Mutations in a minibinder against a bacteriophage protein

The target was a bacteriophage protein from Pseudomonadota, or possibly one domain of it: MTVKMTVDKLGAVIKAISQLATKEVLVGVPQANAERDDDQPISNAAIGYLMETGSPANNIQARPHLVPGIQDVQDDVARRLRKAATAALTGSPSGVNAALNAAGMVGQRGVRAKITDGPFLPLAESTLRARARRGRKGAAKELASRAAGNTPDNANAKPLIDSGQYRQAITYVVRQK

The starting design was a minibinder of 79 residues: DEPGFVRLELDEKAKKEIERIFEPKMLKLAKSYKDPEEVAEATKKQILRIVEKNPDAKILKELAKINKKVMKKAVKEKQ

Co-folded model of the target and the binder:
């Protein structure tokens, strides 16, 4: 009787921690959000991979943003994950879920901020011309600025923001492993 | 696992925070019992059952190590 009651109390704590251990929080572009609205020939997930790793054959500079964006907010993410652990230790499944979602939102914000703010190397002229052909006024303005002799920068055309669909596609997911 | 994702994980500081909270709770419970070895064995079985269903759960494996350490300490302190 006493051992069973003790095991039930310890089992409840371990079971609550199991909720934390069997769920994962992911930040990025899931397969389900990969499609784009603008009739681009490649998915948001493929664009993200290309931007993160680069493509020398296509004159595309690597511009890491997923891991660096999470790193920028890692203290806040850690605080949210610690709240999830505390909620698990108190047997609160709703508290675990709330804290995991908060950690996801923090991570999502960190990545979206990195996409916007960088810093990244400025776009290649060929990329700016392609964006200008698609009607991006910022790309045309940056081309004109460089033709006028100004040093390339990101004020007119942000490297990871064309239509904004990739940044919008950055999400978080809380799911079972 | 999935391309284009970063998994948010507990770092070593966060794992130590969980150990700081979990270890004294377990030690307090273990000290309140006449036979901590029976408690430790029954708890081990519950952990293993959960780990069997969730083999990728690294934090569960760490908690199992912490639980084993705490139960050994409680047994020694009762002797």
């Amino acid at each position: 009787m006493t051992v069973k009651m003790t095991v039930d109390k310890l089992g409840a704590v371990i079971k609550a921690i199991s909720q934390l251990a069997t769920k994962e929080v992911l930040v990025g572009v899931p397969q389900a959000n990969a499609e784009r609205d603008d009739d681009q020939p490649i998915s948001n997930a493929a664009i993200g991979y290309l931007m993160e790793t680069g493509s020398p054959a296509n004159n595309i500079q690597a511009r890491p943003h997923l891991v660096p964006g999470i790193q920028d907010v890692q203290d806040d993410v850690a605080r949210r994950l610690r709240k999830a652990a505390t909620a698990a230790l108190t047997g609160s499944p709703s508290g675990v879920n709330a804290a995991l979602n908060a950690a996801g939102m923090v991570g999502q914000r960190g990545v979206r901020a990195k996409i916007t703010d960088g810093p990244f190397l400025p776009l290649a002229e060929s990329t700016l011309r392609a964006r200008a052909r698609r009607g991006r006024k910022g790309a045309a303005k940056e081309l004109a600025s460089r033709a006028a002799g100004n040093t390339p920068d990101n004020a007119n055309a942000k490297p990871l923001i064309d239509s904004g669909q990739y940044r919008q596609a950055i999400t978080y997911v809380v799911r079972q492993k | 696992d999935e391309p284009g994702f970063v998994r948010l994980e507990l770092d070593e500081k966060a794992k130590k925070e969980i150990e700081r909270i979990f270890e004294p709770k377990m030690l307090k419970l273990a000290k309140s019992y006449k036979d901590p070895e029976e408690v430790a064995e029954a708890t081990k079985k519950q952990i293993l059952r959960i780990v069997e269903k969730n083999p990728d759960a690294k934090i569960l494996k760490e908690l199992a190590k912490i639980n084993k350490k705490v139960m050994k300490k409680a047994v020694k302190e009762k002797q």

The site on the target included a helical stretch from Val3 to Thr22, rich in aliphatic side chains, and the strand from Glu24 to Gly28 that followed it. Other helical residues, among them Leu66, Ile70, Leu81 and Leu89, added further nonpolar surface. All structures and binding effects described here were computed, and none was measured. Each candidate was made from the running best, initially the starting design, and compared with it.

1. The mutation L8G, in a binder loop, made the candidate less likely to bind, by the model. Glycine removed a hydrophobic side chain and allowed the backbone more freedom, either of which could have been costly. Neither design was placed reliably on the target, so no particular contact could be blamed.

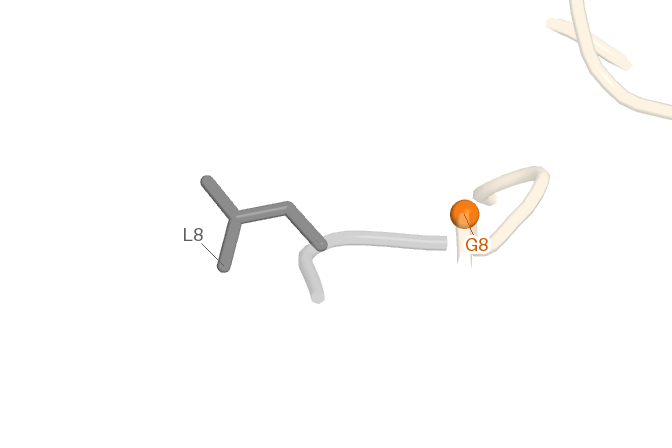
The L8G site, with the old binder overlaid on the new pose and no target residue near enough to draw; close-ups show old side chains in gray, new ones in orange and target residues in blue. Only one of the repeated predictions is pictured each time, with dashes for its possible hydrogen bonds; some don't hold up in repeat predictions, and the text doesn't count them.

2. Y33D replaced a loop tyrosine of the binder with aspartate, and the predicted likelihood of binding fell. A broad aromatic ring had given way to a small charged group that is expensive to bury. With the binding mode uncertain before and after, that explanation remained a conjecture.

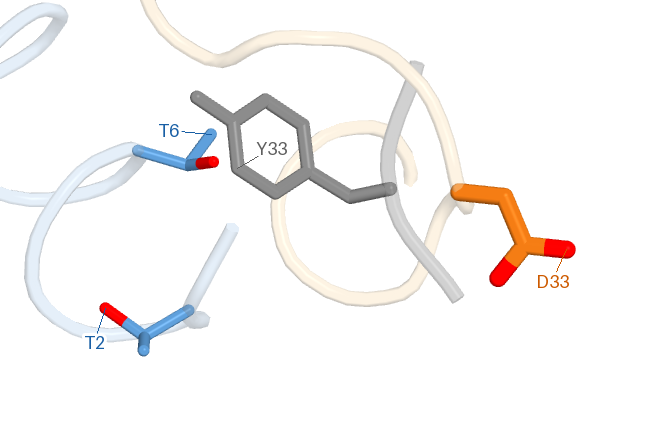
Y33D beside target Thr2 and Thr6.

3. With D56P, in another binder loop, the model judged binding less likely. Proline restricts the backbone and lacks an amide hydrogen, so it may have disturbed the loop. There was no trustworthy complex against which to check this.

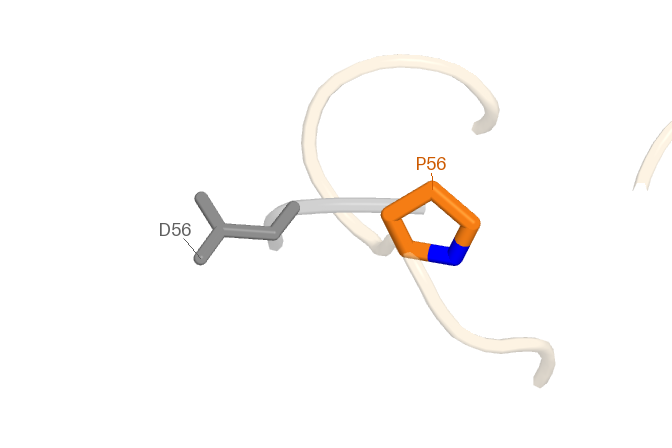
D56P, with the old binder superposed on the new pose and no target residue within drawing range.

4. L10A shortened a loop leucine of the binder and lowered the modelled chance of binding. The loss of nonpolar surface was a plausible cause, although the arrangement of the two chains was still unresolved.

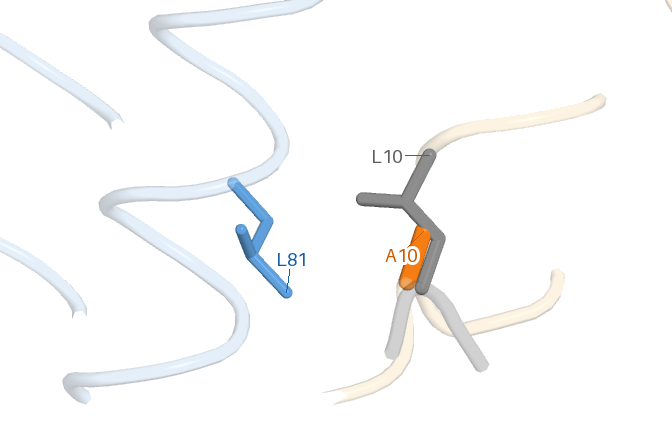
L10A near target Leu81.

5. Y33E put glutamate at binder position 33, and this candidate was predicted to be less likely to bind. Its placement was also uncertain, but the agreement with Y33D suggested that an acid of either length was a poor substitute for the ring. The starting design remained the running best.

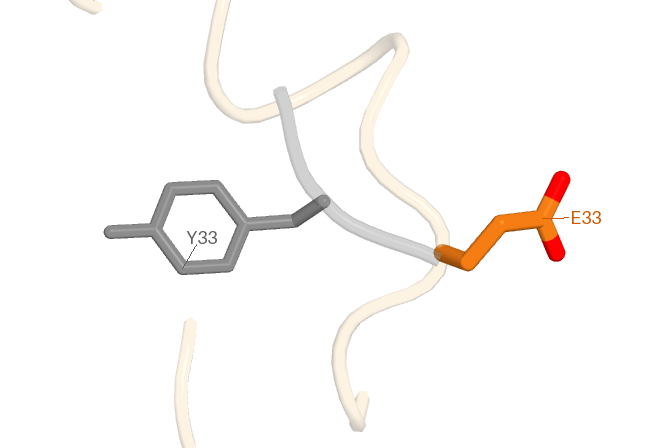
Y33E, with the old binder overlaid on the new pose and no target residue close enough to show.

6. A42E, in the binder's second helix, made binding more likely, by the model. The complex now took on a well-defined arrangement, in which Glu42 rested against target Val7. The methylene groups of glutamate can reach a nonpolar neighbour that alanine cannot, while its charged tip stays in water. Whether this contact caused the gain was unclear, since Ala42 offered no reliable contacts for comparison. The candidate became the running best.

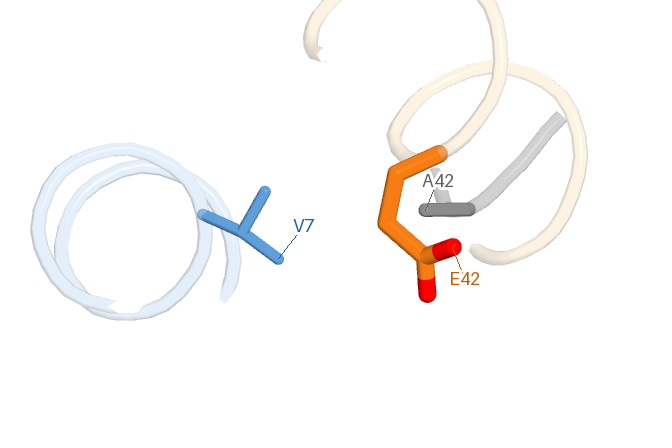
A42E with target Val7.

7. E9D shortened an acidic loop residue of the binder and left the predicted likelihood of binding about the same. Both side chains only grazed target Leu81, which probably explained the indifference. Elsewhere, binder Met26 lost contact with target Leu10, and binder Tyr33 with target Thr2, at no evident cost. Glu9 was retained.

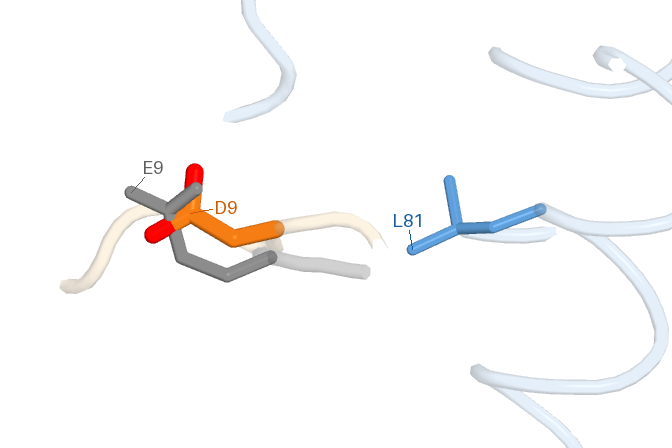
E9D next to target Leu81.

8. Y33K brought lysine to binder position 33, and the model rated the candidate less likely to bind. In the running best, Tyr33 lay against target Thr2, Val3 and Thr6 and formed a hydrogen bond to the backbone of Val3. With lysine, the binder could no longer be placed with confidence. Taken with the acidic mutations, this suggested that charge of either sign was poorly suited to the position.

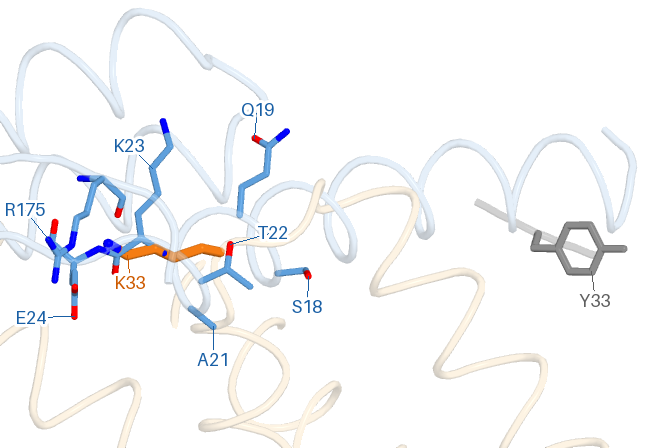
The Y33K candidate overlaid on the earlier pose, with target residues including Ser18, Thr22, Glu24 and Arg175.

9. V6Q and R7L were made together in the binder's strand, and binding became less likely in the prediction. Val6 had shared a backbone hydrogen bond with target Val27 while its side chain nestled against target Leu66, Val67 and Ile70. Arg7 had lain along target Leu26 and formed a salt bridge with target Glu24. The mutations put a polar amide where the surroundings were hydrophobic and removed the charge that complemented Glu24. The candidate had no dependable binding mode, and the loss could not be assigned to either mutation alone.

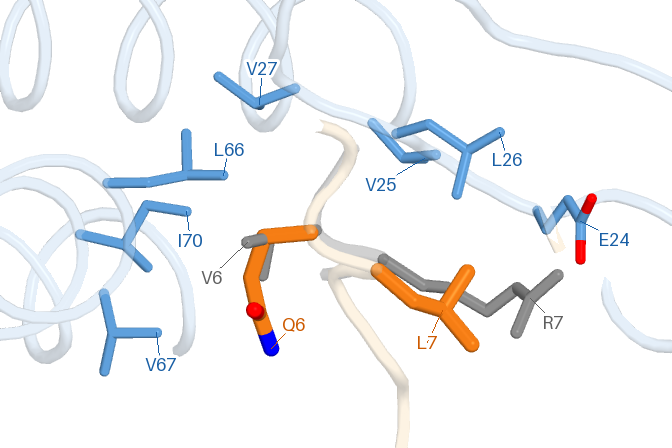
V6Q and R7L with target Glu24 to Val27, Leu66, Val67 and Ile70.

10. L8I exchanged binder Leu8 for its isomer and gave a candidate less likely to bind, by the model. Leu8 had made a backbone hydrogen bond with target Val25 and fitted among target Val25, Val27, Ile70, Val77 and Ala103. With isoleucine the complex became uncertain. Isoleucine is similarly hydrophobic but branches closer to the backbone, so this result and that of L8G suggested a pocket sensitive to shape as well as bulk.

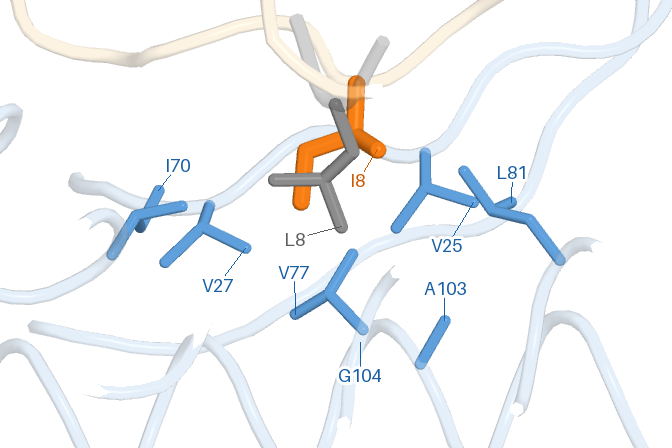
L8I amid target residues including Val25, Val27, Ile70, Val77 and Ala103.

11. F22M in the binder's first helix was combined with I50E in its second, and the model found the candidate far more likely to bind. Met22 kept the contacts of phenylalanine with target Ile17 and Leu89 and also reached Val13, perhaps because a flexible chain followed the surface better than a rigid ring. Glu50 touched target Ile14 and Ser18, as isoleucine had, and added contact with Lys15 and a hydrogen bond to Ser18. Elsewhere, binder Leu29 met target Val7, and binder Glu42 met target Lys4 but approached the like charge of target Asp8. Binder Thr43 and Leu60 parted from target Leu10 and Ala21, respectively. Neither mutation was tested alone, so the credit belonged to the pair, and both joined A42E in the running best.

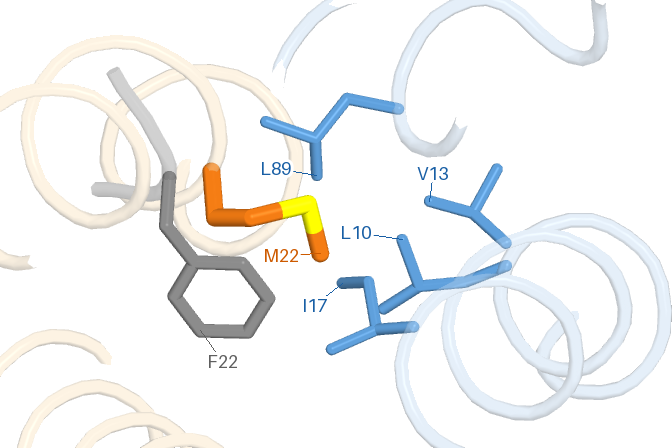
F22M with target Leu10, Val13, Ile17 and Leu89.

12. L29V, in the binder's first helix, raised the predicted likelihood of binding. Valine touched the same target residues as leucine, namely Thr6, Val7 and Leu10, so the local contacts did not explain the gain. Binder Glu42 was no longer close to target Asp8, however, and binder Gln46 lost contact with target Val7. The smaller side chain may have let the helices settle with less repulsion. Val29 was carried forward.

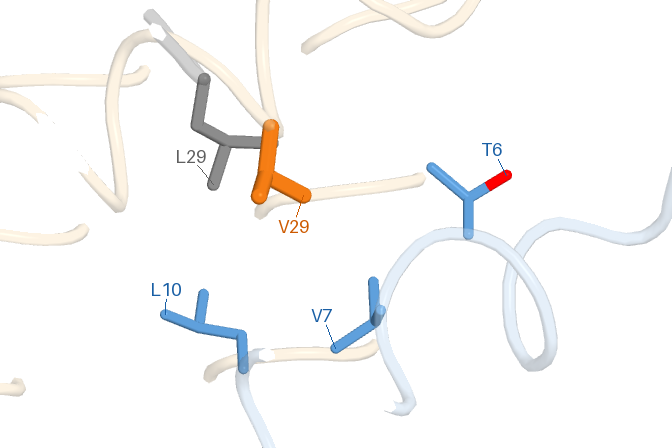
L29V facing target Thr6, Val7 and Leu10.

13. After M26R, in the same binder helix, the candidate was far less likely to bind, according to the model. Met26 had leaned on target Leu10, whereas the arginine candidate found no reliable position. A guanidinium group is costly to strip of water, and a leucine neighbour offers no polar partner in return, which probably accounted for the large loss.

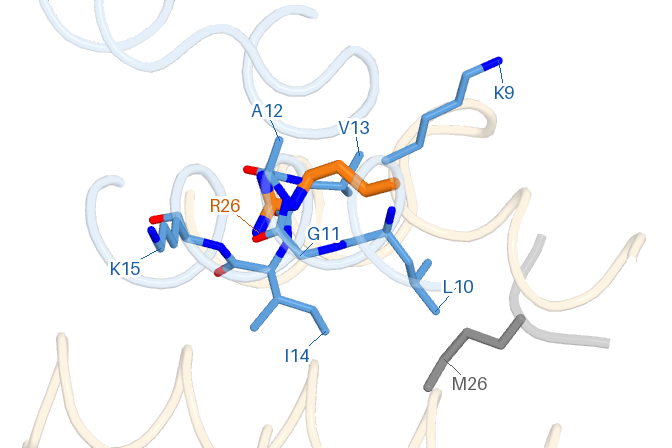
The M26R candidate overlaid on the earlier pose, with target Lys9 through Lys15.

14. F5M, in the binder's strand, reduced the computed chance of binding. Phe5 had covered target Leu26 through Pro30 and extended to Val173. Methionine covered the same stretch but missed Val173. Binder Glu2 gained a hydrogen bond to the backbone of target Gln31, while binder Asn54 lost contact with target Thr22. The flat ring appeared to span this surface better than a narrow chain, and Phe5 stayed.

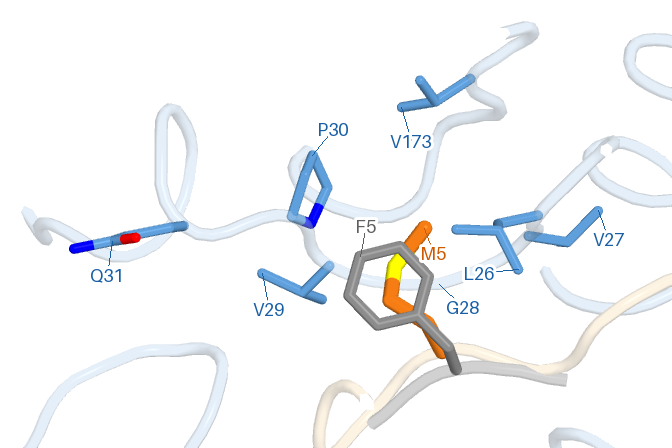
F5M with target Leu26 through Gln31 and Val173.

15. E42N, in the binder's second helix, gave a candidate about as likely to bind as the running best, by the model. Glu42 had touched target Val3, Lys4 and Val7, while asparagine merely brushed Val7. Thus neither the charge nor the reach of glutamate seemed essential at this stage, despite its earlier advantage over alanine. The mutation was not kept.

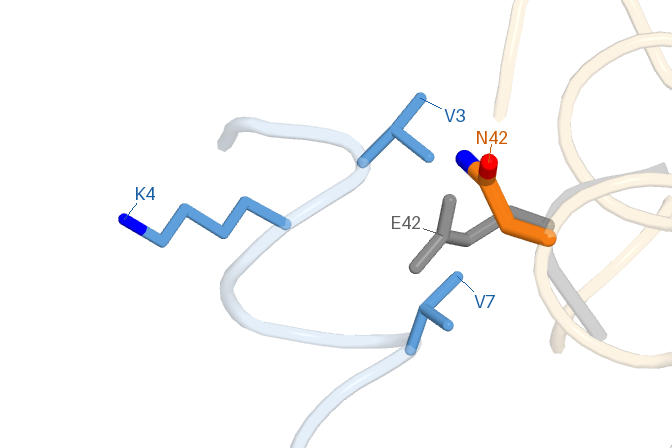
E42N with target Val3, Lys4 and Val7.

16. Y33N placed a neutral amide in the binder loop, and the modelled likelihood of binding hardly moved. Asn33 still touched target Val3 but lost the hydrogen bond to its backbone and the contacts with Thr2 and Thr6. In possible compensation, binder Val39 met target Val3 and binder Glu42 formed a salt bridge with target Lys4, though it again neared target Asp8. The ring therefore seemed dispensable here. Charge may have been the fault of the other replacements, although those were made in earlier designs. Tyr33 was retained.

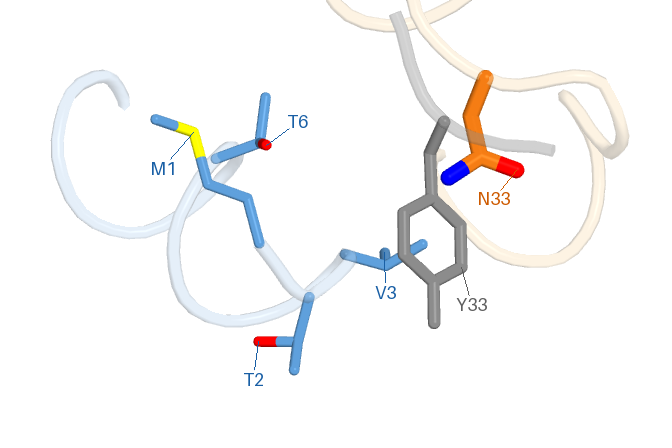
Y33N with target Met1, Thr2, Val3 and Thr6.

The best design overall was candidate 12, which carried F22M, L29V, A42E and I50E. Its interface was predicted with confidence, and by the model it was far more likely to bind than the starting design.

Its sequence was: DEPGFVRLELDEKAKKEIERIMEPKMLKVAKSYKDPEEVAEETKKQILREVEKNPDAKILKELAKINKKVMKKAVKEKQ

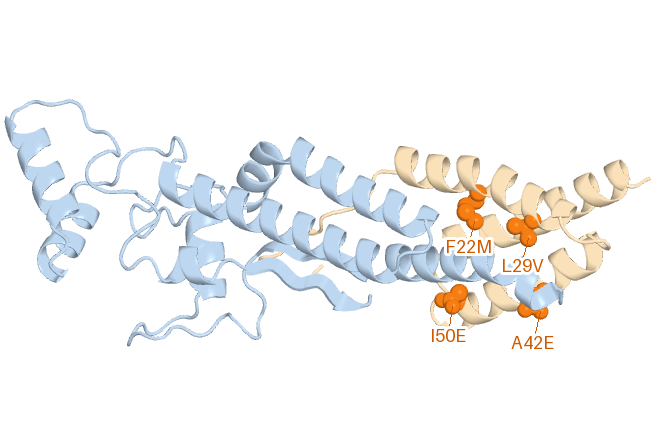
The whole final complex, with the target in pale blue, the binder in pale orange and the side chains that differ from the start as orange spheres.

The predictions favored a binder that paired with the target's strand and also covered its nonpolar helical surface. Binder Gly4, Val6 and Leu8 made backbone hydrogen bonds with target Val29, Val27 and Val25, respectively. This segment did best with an aromatic ring at position 5, leucine at 8 and 10, and the combination of a hydrophobic Val6 with a basic Arg7 facing target Glu24. Binder Glu2 and Asp11 flanked it with salt bridges to target Arg175 and Arg82, though neither was varied.

Along the helices, the model favored nonpolar methionine at binder position 26, compact valine at 29, and the pairing of a flexible Met22 with a hydrogen-bonding Glu50. Position 42 accepted glutamate or asparagine, and position 33 accepted uncharged tyrosine or asparagine. The changes to avoid, by these predictions, were arginine at 26, charge at 33, proline at 56, the joint replacement of Val6 and Arg7 by glutamine and leucine, and trimming or reshaping the hydrophobic side chains at 5, 8 and 10.